# Side-chain swaps in a minibinder against a bacterial metal-sensitive transcriptional regulator

Our target is a metal-sensitive transcriptional regulator from bacteria.

Target sequence: MDNAKPATKSDCHAPQHGDPAANGKVDHSEKPLSGHGDRAKLIARLKRIEGQVRGVQRMVAEEEYCIDVLTQIAALQSALKGVGLVLLEEHMAHCVVQAARTSDQAVEEKLEEVSQAIARFTR

Starting minibinder: MKLSKKTLKKIEKILEQLAELIAENGEDAFEVVEKIVNILAEISGGNGEKIKKAFNDYLEKKFQ

This is the structural model for those sequences.
């Protein structure tokens, strides 16, 4: 039972917005300016996680011991949280720092976004 | 730049949320969370030591 992977797109599911560069306010559309290697490392981690999910699929299909499957699910949760935290750190290193060069209100707005993202991420 | 009290309160809220992340996810999260705390300290202007202290205080509360 070797499933072919679905047709792959290497990008996130949402299209990118072509917002203008900051004009005294930092907008939400900025991409990381650095880190071609950092992005590649994140994608490699996601591919490894994809492999772990396929491993869990096989374990379930082969009716492996439930506790062993749950252990792998816990490892997947931890791995995904690690990726999410790196993404958040990279976002803050760029967008929040740029907002700090603009105004207090720009920082406050970006921090509110970050706070809400963390709350959703940790549910 | 100097941040208003309102913005500094947002930073403190995020520090508490980050401390919760560590409490729930263990030491594996700490390295990246520490980088995030350093960014918050950097943008706070002269409040960097206060930011780091507040984070450690929130961590201690979560582990009590």
């Amino acid at each position: 039972m070797d499933n072919a992977k679905p047709a792959t797109k290497s990008d996130c599911h949402a299209p990118q917005h072509g917002d203008p560069a900051a004009n005294g306010k930092v907008d939400h559309s900025e991409k990381p300016l650095s880190g071609h290697g950092d992005r590649a490392k994140l994608i490699a981690r996601l591919k490894r996680i994809e492999g772990q999910v396929r491993g869990v699929q096989r374990m379930v299909a082969e009716e492996e011991y439930c506790i062993d499957v749950l252990t792998q699910i816990a490892a997947l949760q931890s791995a995904l949280k690690g990726v999410g935290l790196v993404l958040l750190e990279e976002h803050m290193a760029h967008c929040v720092v740029q907002a700090a060069r603009t105004s207090d209100q720009a920082v406050e707005e970006k921090l509110e976004e970050v706070s809400q993202a963390i709350a959703r991420f940790t549910r | 730049m100097k941040l208003s009290k309102k913005t500094l309160k947002k930073i403190e809220k995020i520090l508490e949320q980050l401390a919760e992340l560590i409490a729930e996810n263990g030491e594996d999260a700490f390295e990246v969370v520490e980088k995030i705390v350093n960014i918050l300290a950097e943008i706070s202007g002269g409040n960097g030591e206060k930011i780091k202290k507040a984070f450690n205080d929130y961590l201690e509360k979560k582990f009590q």

Every structure and outcome here is computed, and none is confirmed by experiment.

## Ile11→Val/Val33→Met

We begin with Ile11→Val/Val33→Met, which is predicted to diminish binding. The shorter Val11 only grazes target Leu111, while Met33 gains contact with target Leu85. Either swap could be responsible, and the starting design remains the current lead.

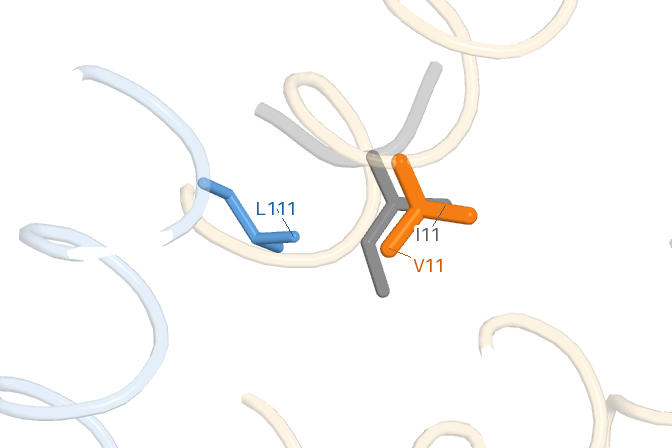
Ile11→Val beside target Leu111, with the old side chain gray, the new one orange and the target blue. The close-ups each come from a single predicted structure, whose polar contacts are dashed; some don't hold up in repeat predictions, and the text doesn't count them.

## Asn25→His/Ala29→Leu

Asn25→His/Ala29→Leu is predicted to be advantageous. Where Asn25 simply rests against target Lys81, histidine hydrogen-bonds to both that lysine and target Ser78. Leu29 covers target Leu85, which alanine hardly reaches. Polar and hydrophobic gains may both contribute, and this mutant becomes the current lead.

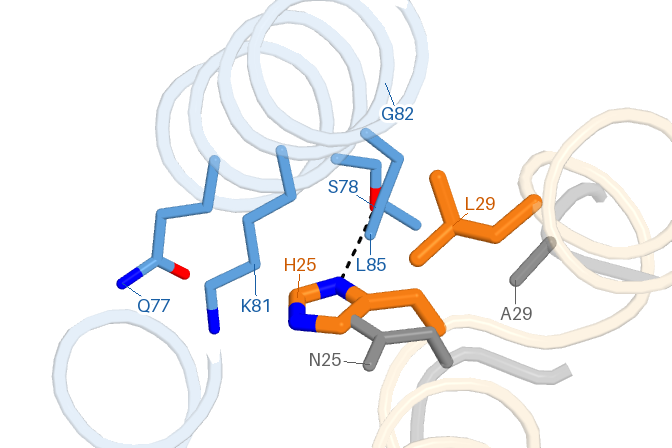
Asn25→His/Ala29→Leu with target Ser78, Lys81 and Leu85.

## Lys10→Asn/Leu18→Trp

With Lys10→Asn/Leu18→Trp, predicted binding diminishes sharply. Asn10 hydrogen-bonds to target Glu108 but gives up lysine's salt bridge to Glu112. Leu18 touches target Ile118, whereas tryptophan also reaches Leu111 and hydrogen-bonds to Ser115. The binder shifts, perhaps to accommodate the ring, and its Leu3 and Thr7 leave target Val107. Neither swap stays.

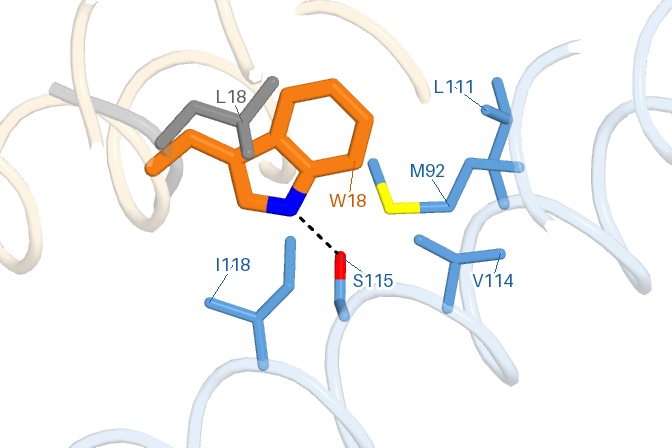
Leu18→Trp near target Leu111, Ser115 and Ile118, with the old binder overlaid on the new pose.

## Ser4→His/Thr7→Trp

Next, Ser4→His/Thr7→Trp is predicted to be damaging, so we leave it behind. Ser4 and Thr7 both hydrogen-bond to target Asp104, whose carboxylate suits small hydroxyl side chains. His4 finds no stable partner, though Trp7 bonds to that aspartate's backbone. Binder Met1 and Leu3 also lose contacts, suggesting a loosened N-terminus.

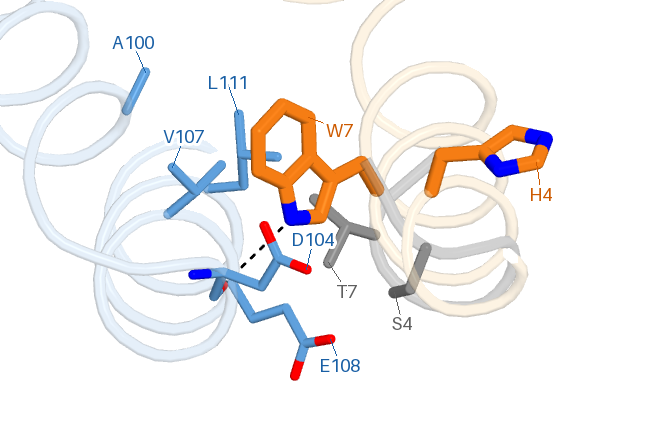
Ser4→His/Thr7→Trp around target Asp104 and Val107.

## Glu24→Leu/Ile43→Val

Glu24→Leu/Ile43→Val is predicted to be tolerated, without displacing the current lead. Position 24 loses only glancing contact with target Lys81 and Thr122. Val43 keeps isoleucine's partners, target Val97 and Ala100, and adds Val96, so a smaller branched hydrophobe seems sufficient.

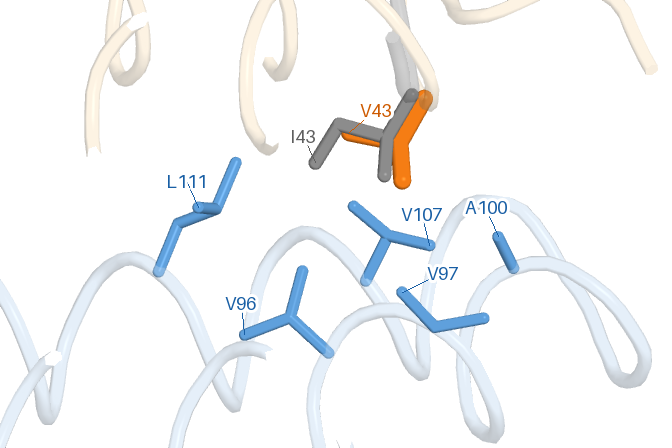
Ile43→Val against target Val96, Val97 and Ala100.

## Ser4→Trp/Glu24→Lys

The prediction for Ser4→Trp/Glu24→Lys is severely damaging. Lys24 gains a hydrogen bond to the backbone of target Thr122, but Trp4 forfeits the bonds to target Asp104. Again binder Met1 and Leu3 lose contacts, which points toward the missing serine. The current lead stands.

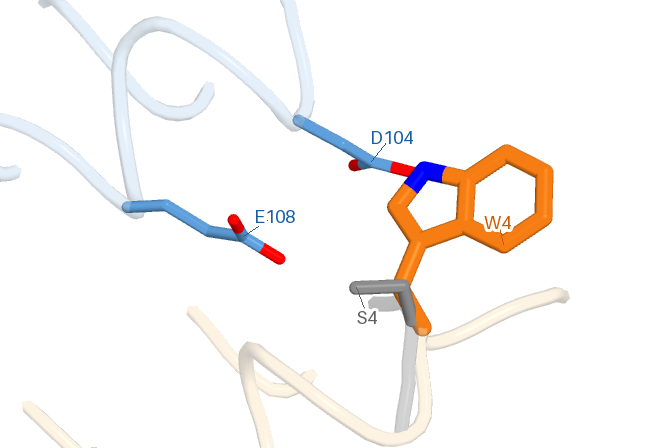
Ser4→Trp with target Asp104 and Glu108.

## Asp28→Tyr/Ile36→Leu

Asp28→Tyr/Ile36→Leu is predicted to diminish binding greatly and is dropped. In the current lead, Asp28 has no lasting target contact, while Ile36 nestles against target Leu85, Glu89 and Met92. Isoleucine's shape may matter, but the mutant cannot be placed reliably, so contacts cannot settle the cause.

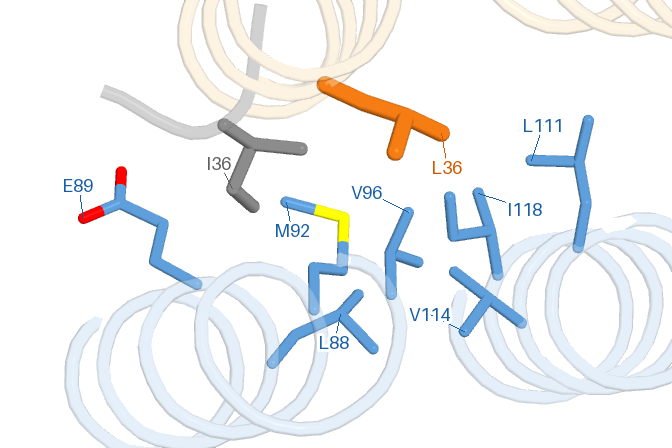
Ile36→Leu near target Glu89 and Met92.

## Gln17→Thr/His25→Tyr

Now take Gln17→Thr/His25→Tyr, predicted to be highly damaging. Gln17 hydrogen-bonds to the side chain and backbone of target Ser115; the shorter threonine only touches target Ile118 and Thr122. Tyr25 has a backbone hydrogen bond to target Ser78 but loses the bond to Lys81. Both polar losses plausibly count, and we keep neither swap.

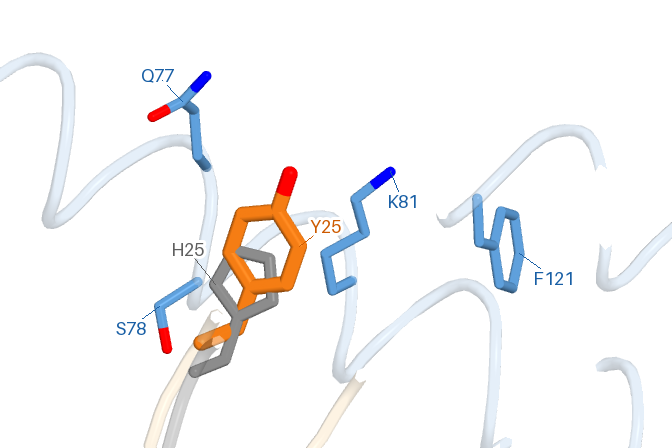
His25→Tyr among target Gln77, Ser78 and Lys81.

## Lys6→Arg/Ile11→Val

Lys6→Arg/Ile11→Val is predicted to be neutral, leaving the current lead in place. Arginine preserves the salt bridge to target Glu108, and Val11 again draws back from target Leu111. This hints that Met33 was the trouble in our first mutant, unless arginine offsets a cost here.

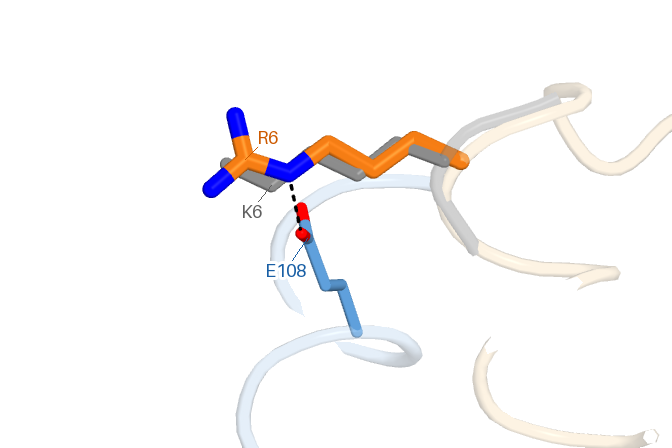
Lys6→Arg beside target Glu108.

## Thr7→Val/Glu24→Thr

Predicted binding diminishes steeply with Thr7→Val/Glu24→Thr, so we set it aside. Valine matches threonine's shape and still touches target Val107 and Glu108, but cannot hydrogen-bond to Asp104 through its side chain. Binder Met1 and Leu3 lose contacts too. Thr24 sheds only marginal contacts, as the tolerated Leu24 does, making position 7's hydroxyl the likelier loss.

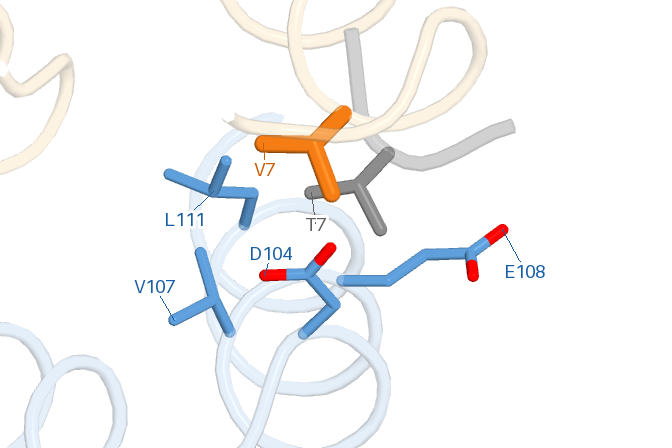
Thr7→Val with target Asp104, Val107 and Glu108.

## Leu29→Ile/Ile43→Ala

Leu29→Ile/Ile43→Ala is predicted to be strongly damaging and goes no further. Ile29 still meets target Leu85, but Ala43 loses target Val97 and merely brushes Val96 and Ala100. A methyl group is probably too small for this hydrophobic patch.

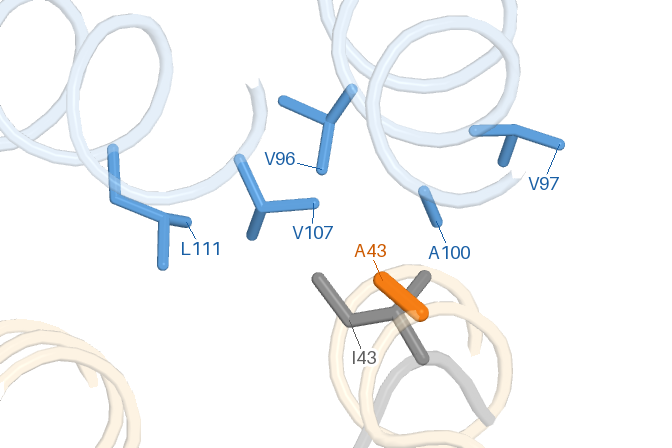
Ile43→Ala facing target Val96, Val97 and Ala100.

## Leu29→Met/Ile43→Glu

For Leu29→Met/Ile43→Glu, we see greatly diminished predicted binding and retain the current lead. The mutant has no trustworthy placement, so we can only reason from the old contacts. Methionine could plausibly replace leucine against target Leu85, whereas a charge beside target Val97 and Ala100 would probably be costly to bury.

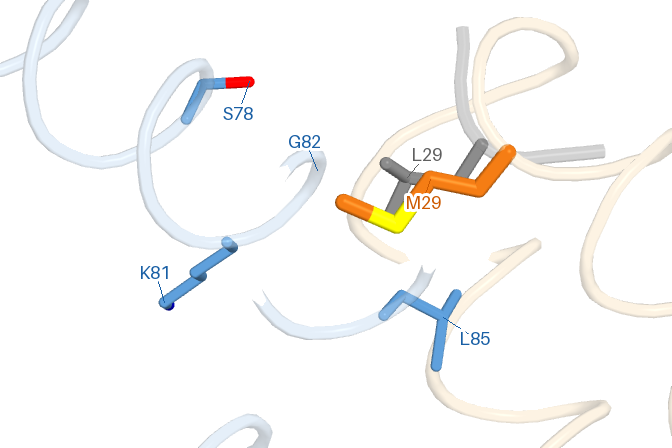
Leu29→Met near target Lys81 and Leu85.

## His25→Asn/Lys35→Arg

His25→Asn/Lys35→Arg is predicted to boost binding. Lys35 only leans on target Glu89, while arginine's broad guanidinium group forms a salt bridge with it, although binder Ile39 loses touch with that glutamate. The restored Asn25 now hydrogen-bonds to target Ser78 and Lys81, as histidine does, and adds a backbone bond to Ser78. Either swap may help, and both enter the current lead.

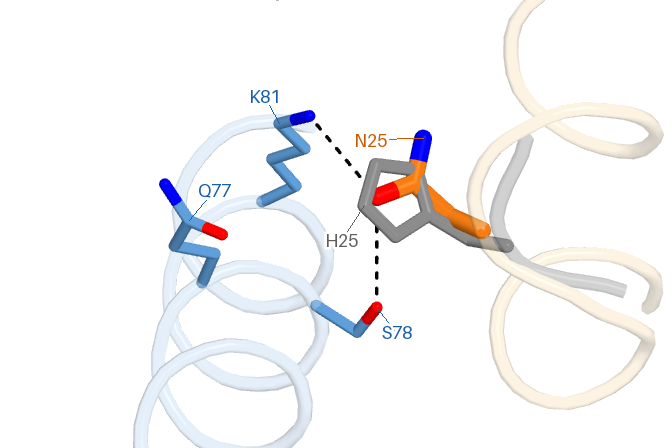
His25→Asn with target Gln77, Ser78 and Lys81.

## Lys6→Arg/Val33→Ala

Lys6→Arg/Val33→Ala comes out as tolerated in the prediction. Arg6 turns a simple contact with target Glu108 into a salt bridge, and Ala33 gives up a faint touch on target Leu85. The effects may be small or may cancel; the current lead is unchanged.

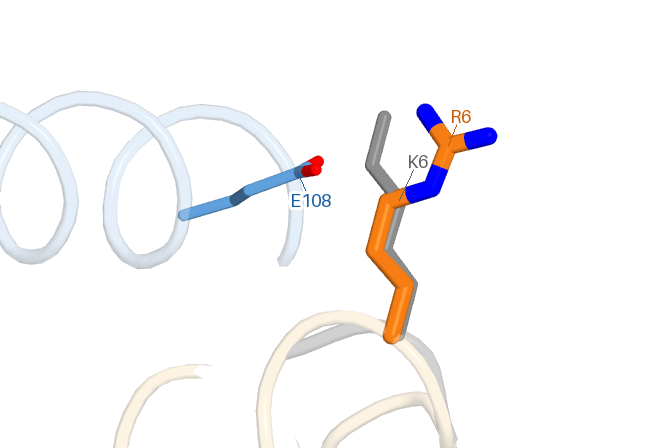
Lys6→Arg next to target Glu108.

## Ile11→Ser/Arg35→Tyr

Together, Ile11→Ser/Arg35→Tyr are predicted to be damaging, and neither is kept. Small, polar Ser11 scarcely reaches target Leu111. Tyr35 lies against target His36 and Glu89 but cannot form the salt bridge. Lost hydrophobic cover and lost charge pairing are both reasonable explanations.

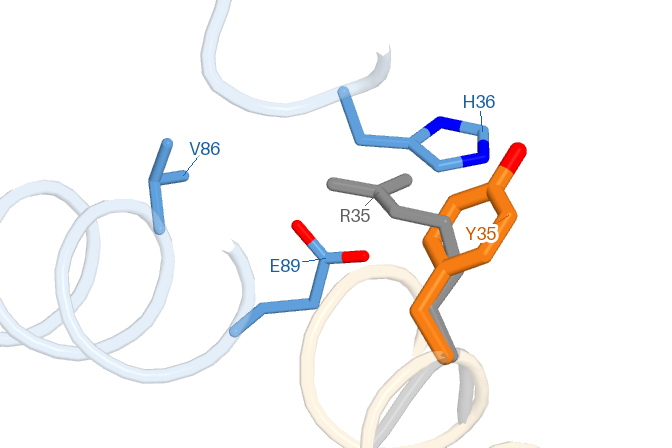
Arg35→Tyr with target His36, Val86 and Glu89.

## Ile14→Val/Gln17→Leu

Ile14→Val/Gln17→Leu is predicted to diminish binding. Val14 keeps target Val114 and Ser115 but loses Leu111. Leu17 adds contact with target Ala119, yet sacrifices the hydrogen bonds to Ser115, and binder Lys10 loses its salt bridge to target Glu108. The new packing apparently cannot compensate, so the current lead holds.

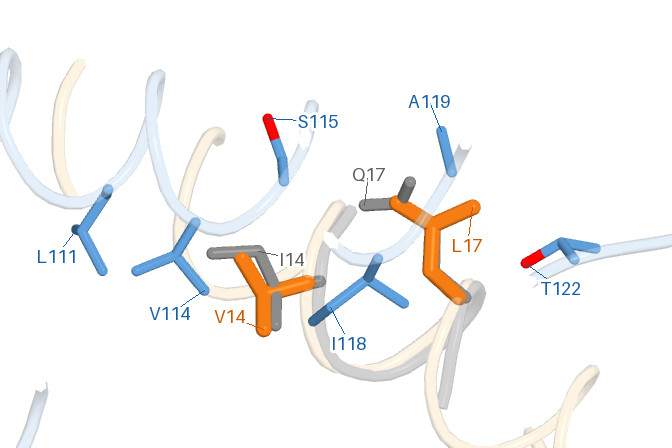
Ile14→Val/Gln17→Leu along target Leu111, Ser115 and Ala119.

## Lys6→Arg/Thr7→Tyr

Lys6→Arg/Thr7→Tyr is predicted to be very damaging and is discarded. Arg6 forms a salt bridge with target Glu108, and Tyr7 spreads over target Asp104, Val107 and Leu111. However, binder positions 4 and 7 both lose their hydrogen bonds to Asp104, and binder Leu3 leaves Val107. Since Arg6 appears in tolerated mutants, suspicion falls on the bulky tyrosine.

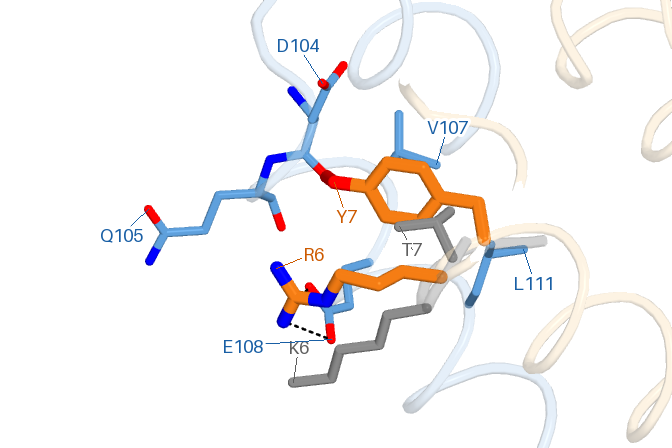
Lys6→Arg/Thr7→Tyr around target Asp104, Val107 and Glu108.

## The overall best: Ala29→Leu/Lys35→Arg

With position 25 back to asparagine, our best design differs from the start only by Ala29→Leu/Lys35→Arg. It is predicted to bind far better, with a confidently modelled interface.

Final minibinder: MKLSKKTLKKIEKILEQLAELIAENGEDLFEVVERIVNILAEISGGNGEKIKKAFNDYLEKKFQ

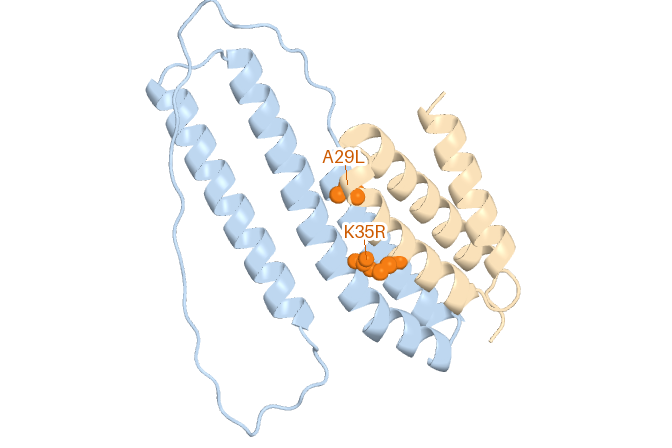
The final complex, with the target pale blue, the binder pale orange and binder Leu29 and Arg35 as orange spheres.

So what does this target want? The predictions favor a hydrophobic middle: binder Ile11, Ile14, Leu18 and Leu21 along the target helix bearing Leu111 and Ile118, and binder Leu29, Val32, Ile36, Ile39 and Ile43 along the helix running from Leu85 to Ala100. Position 43 appears to need a branched hydrophobe, either isoleucine or valine.

Around that middle, they favor well-matched polar partners: small hydroxyls at binder positions 4 and 7 for target Asp104, Gln17 for target Ser115, and Asn25 for target Ser78 and Lys81. Positive side chains answer the target's glutamates, with Arg35 at Glu89, Lys10 at Glu108 and Glu112, and lysine or arginine at position 6.

Because the swaps come in pairs, individual blame remains an inference. Still, the predictions argue against aromatic rings at binder positions 4, 7 and 18, alanine or a negative charge at 43, reshaping Ile36, and trading hydrogen bonds or salt bridges for extra bulk.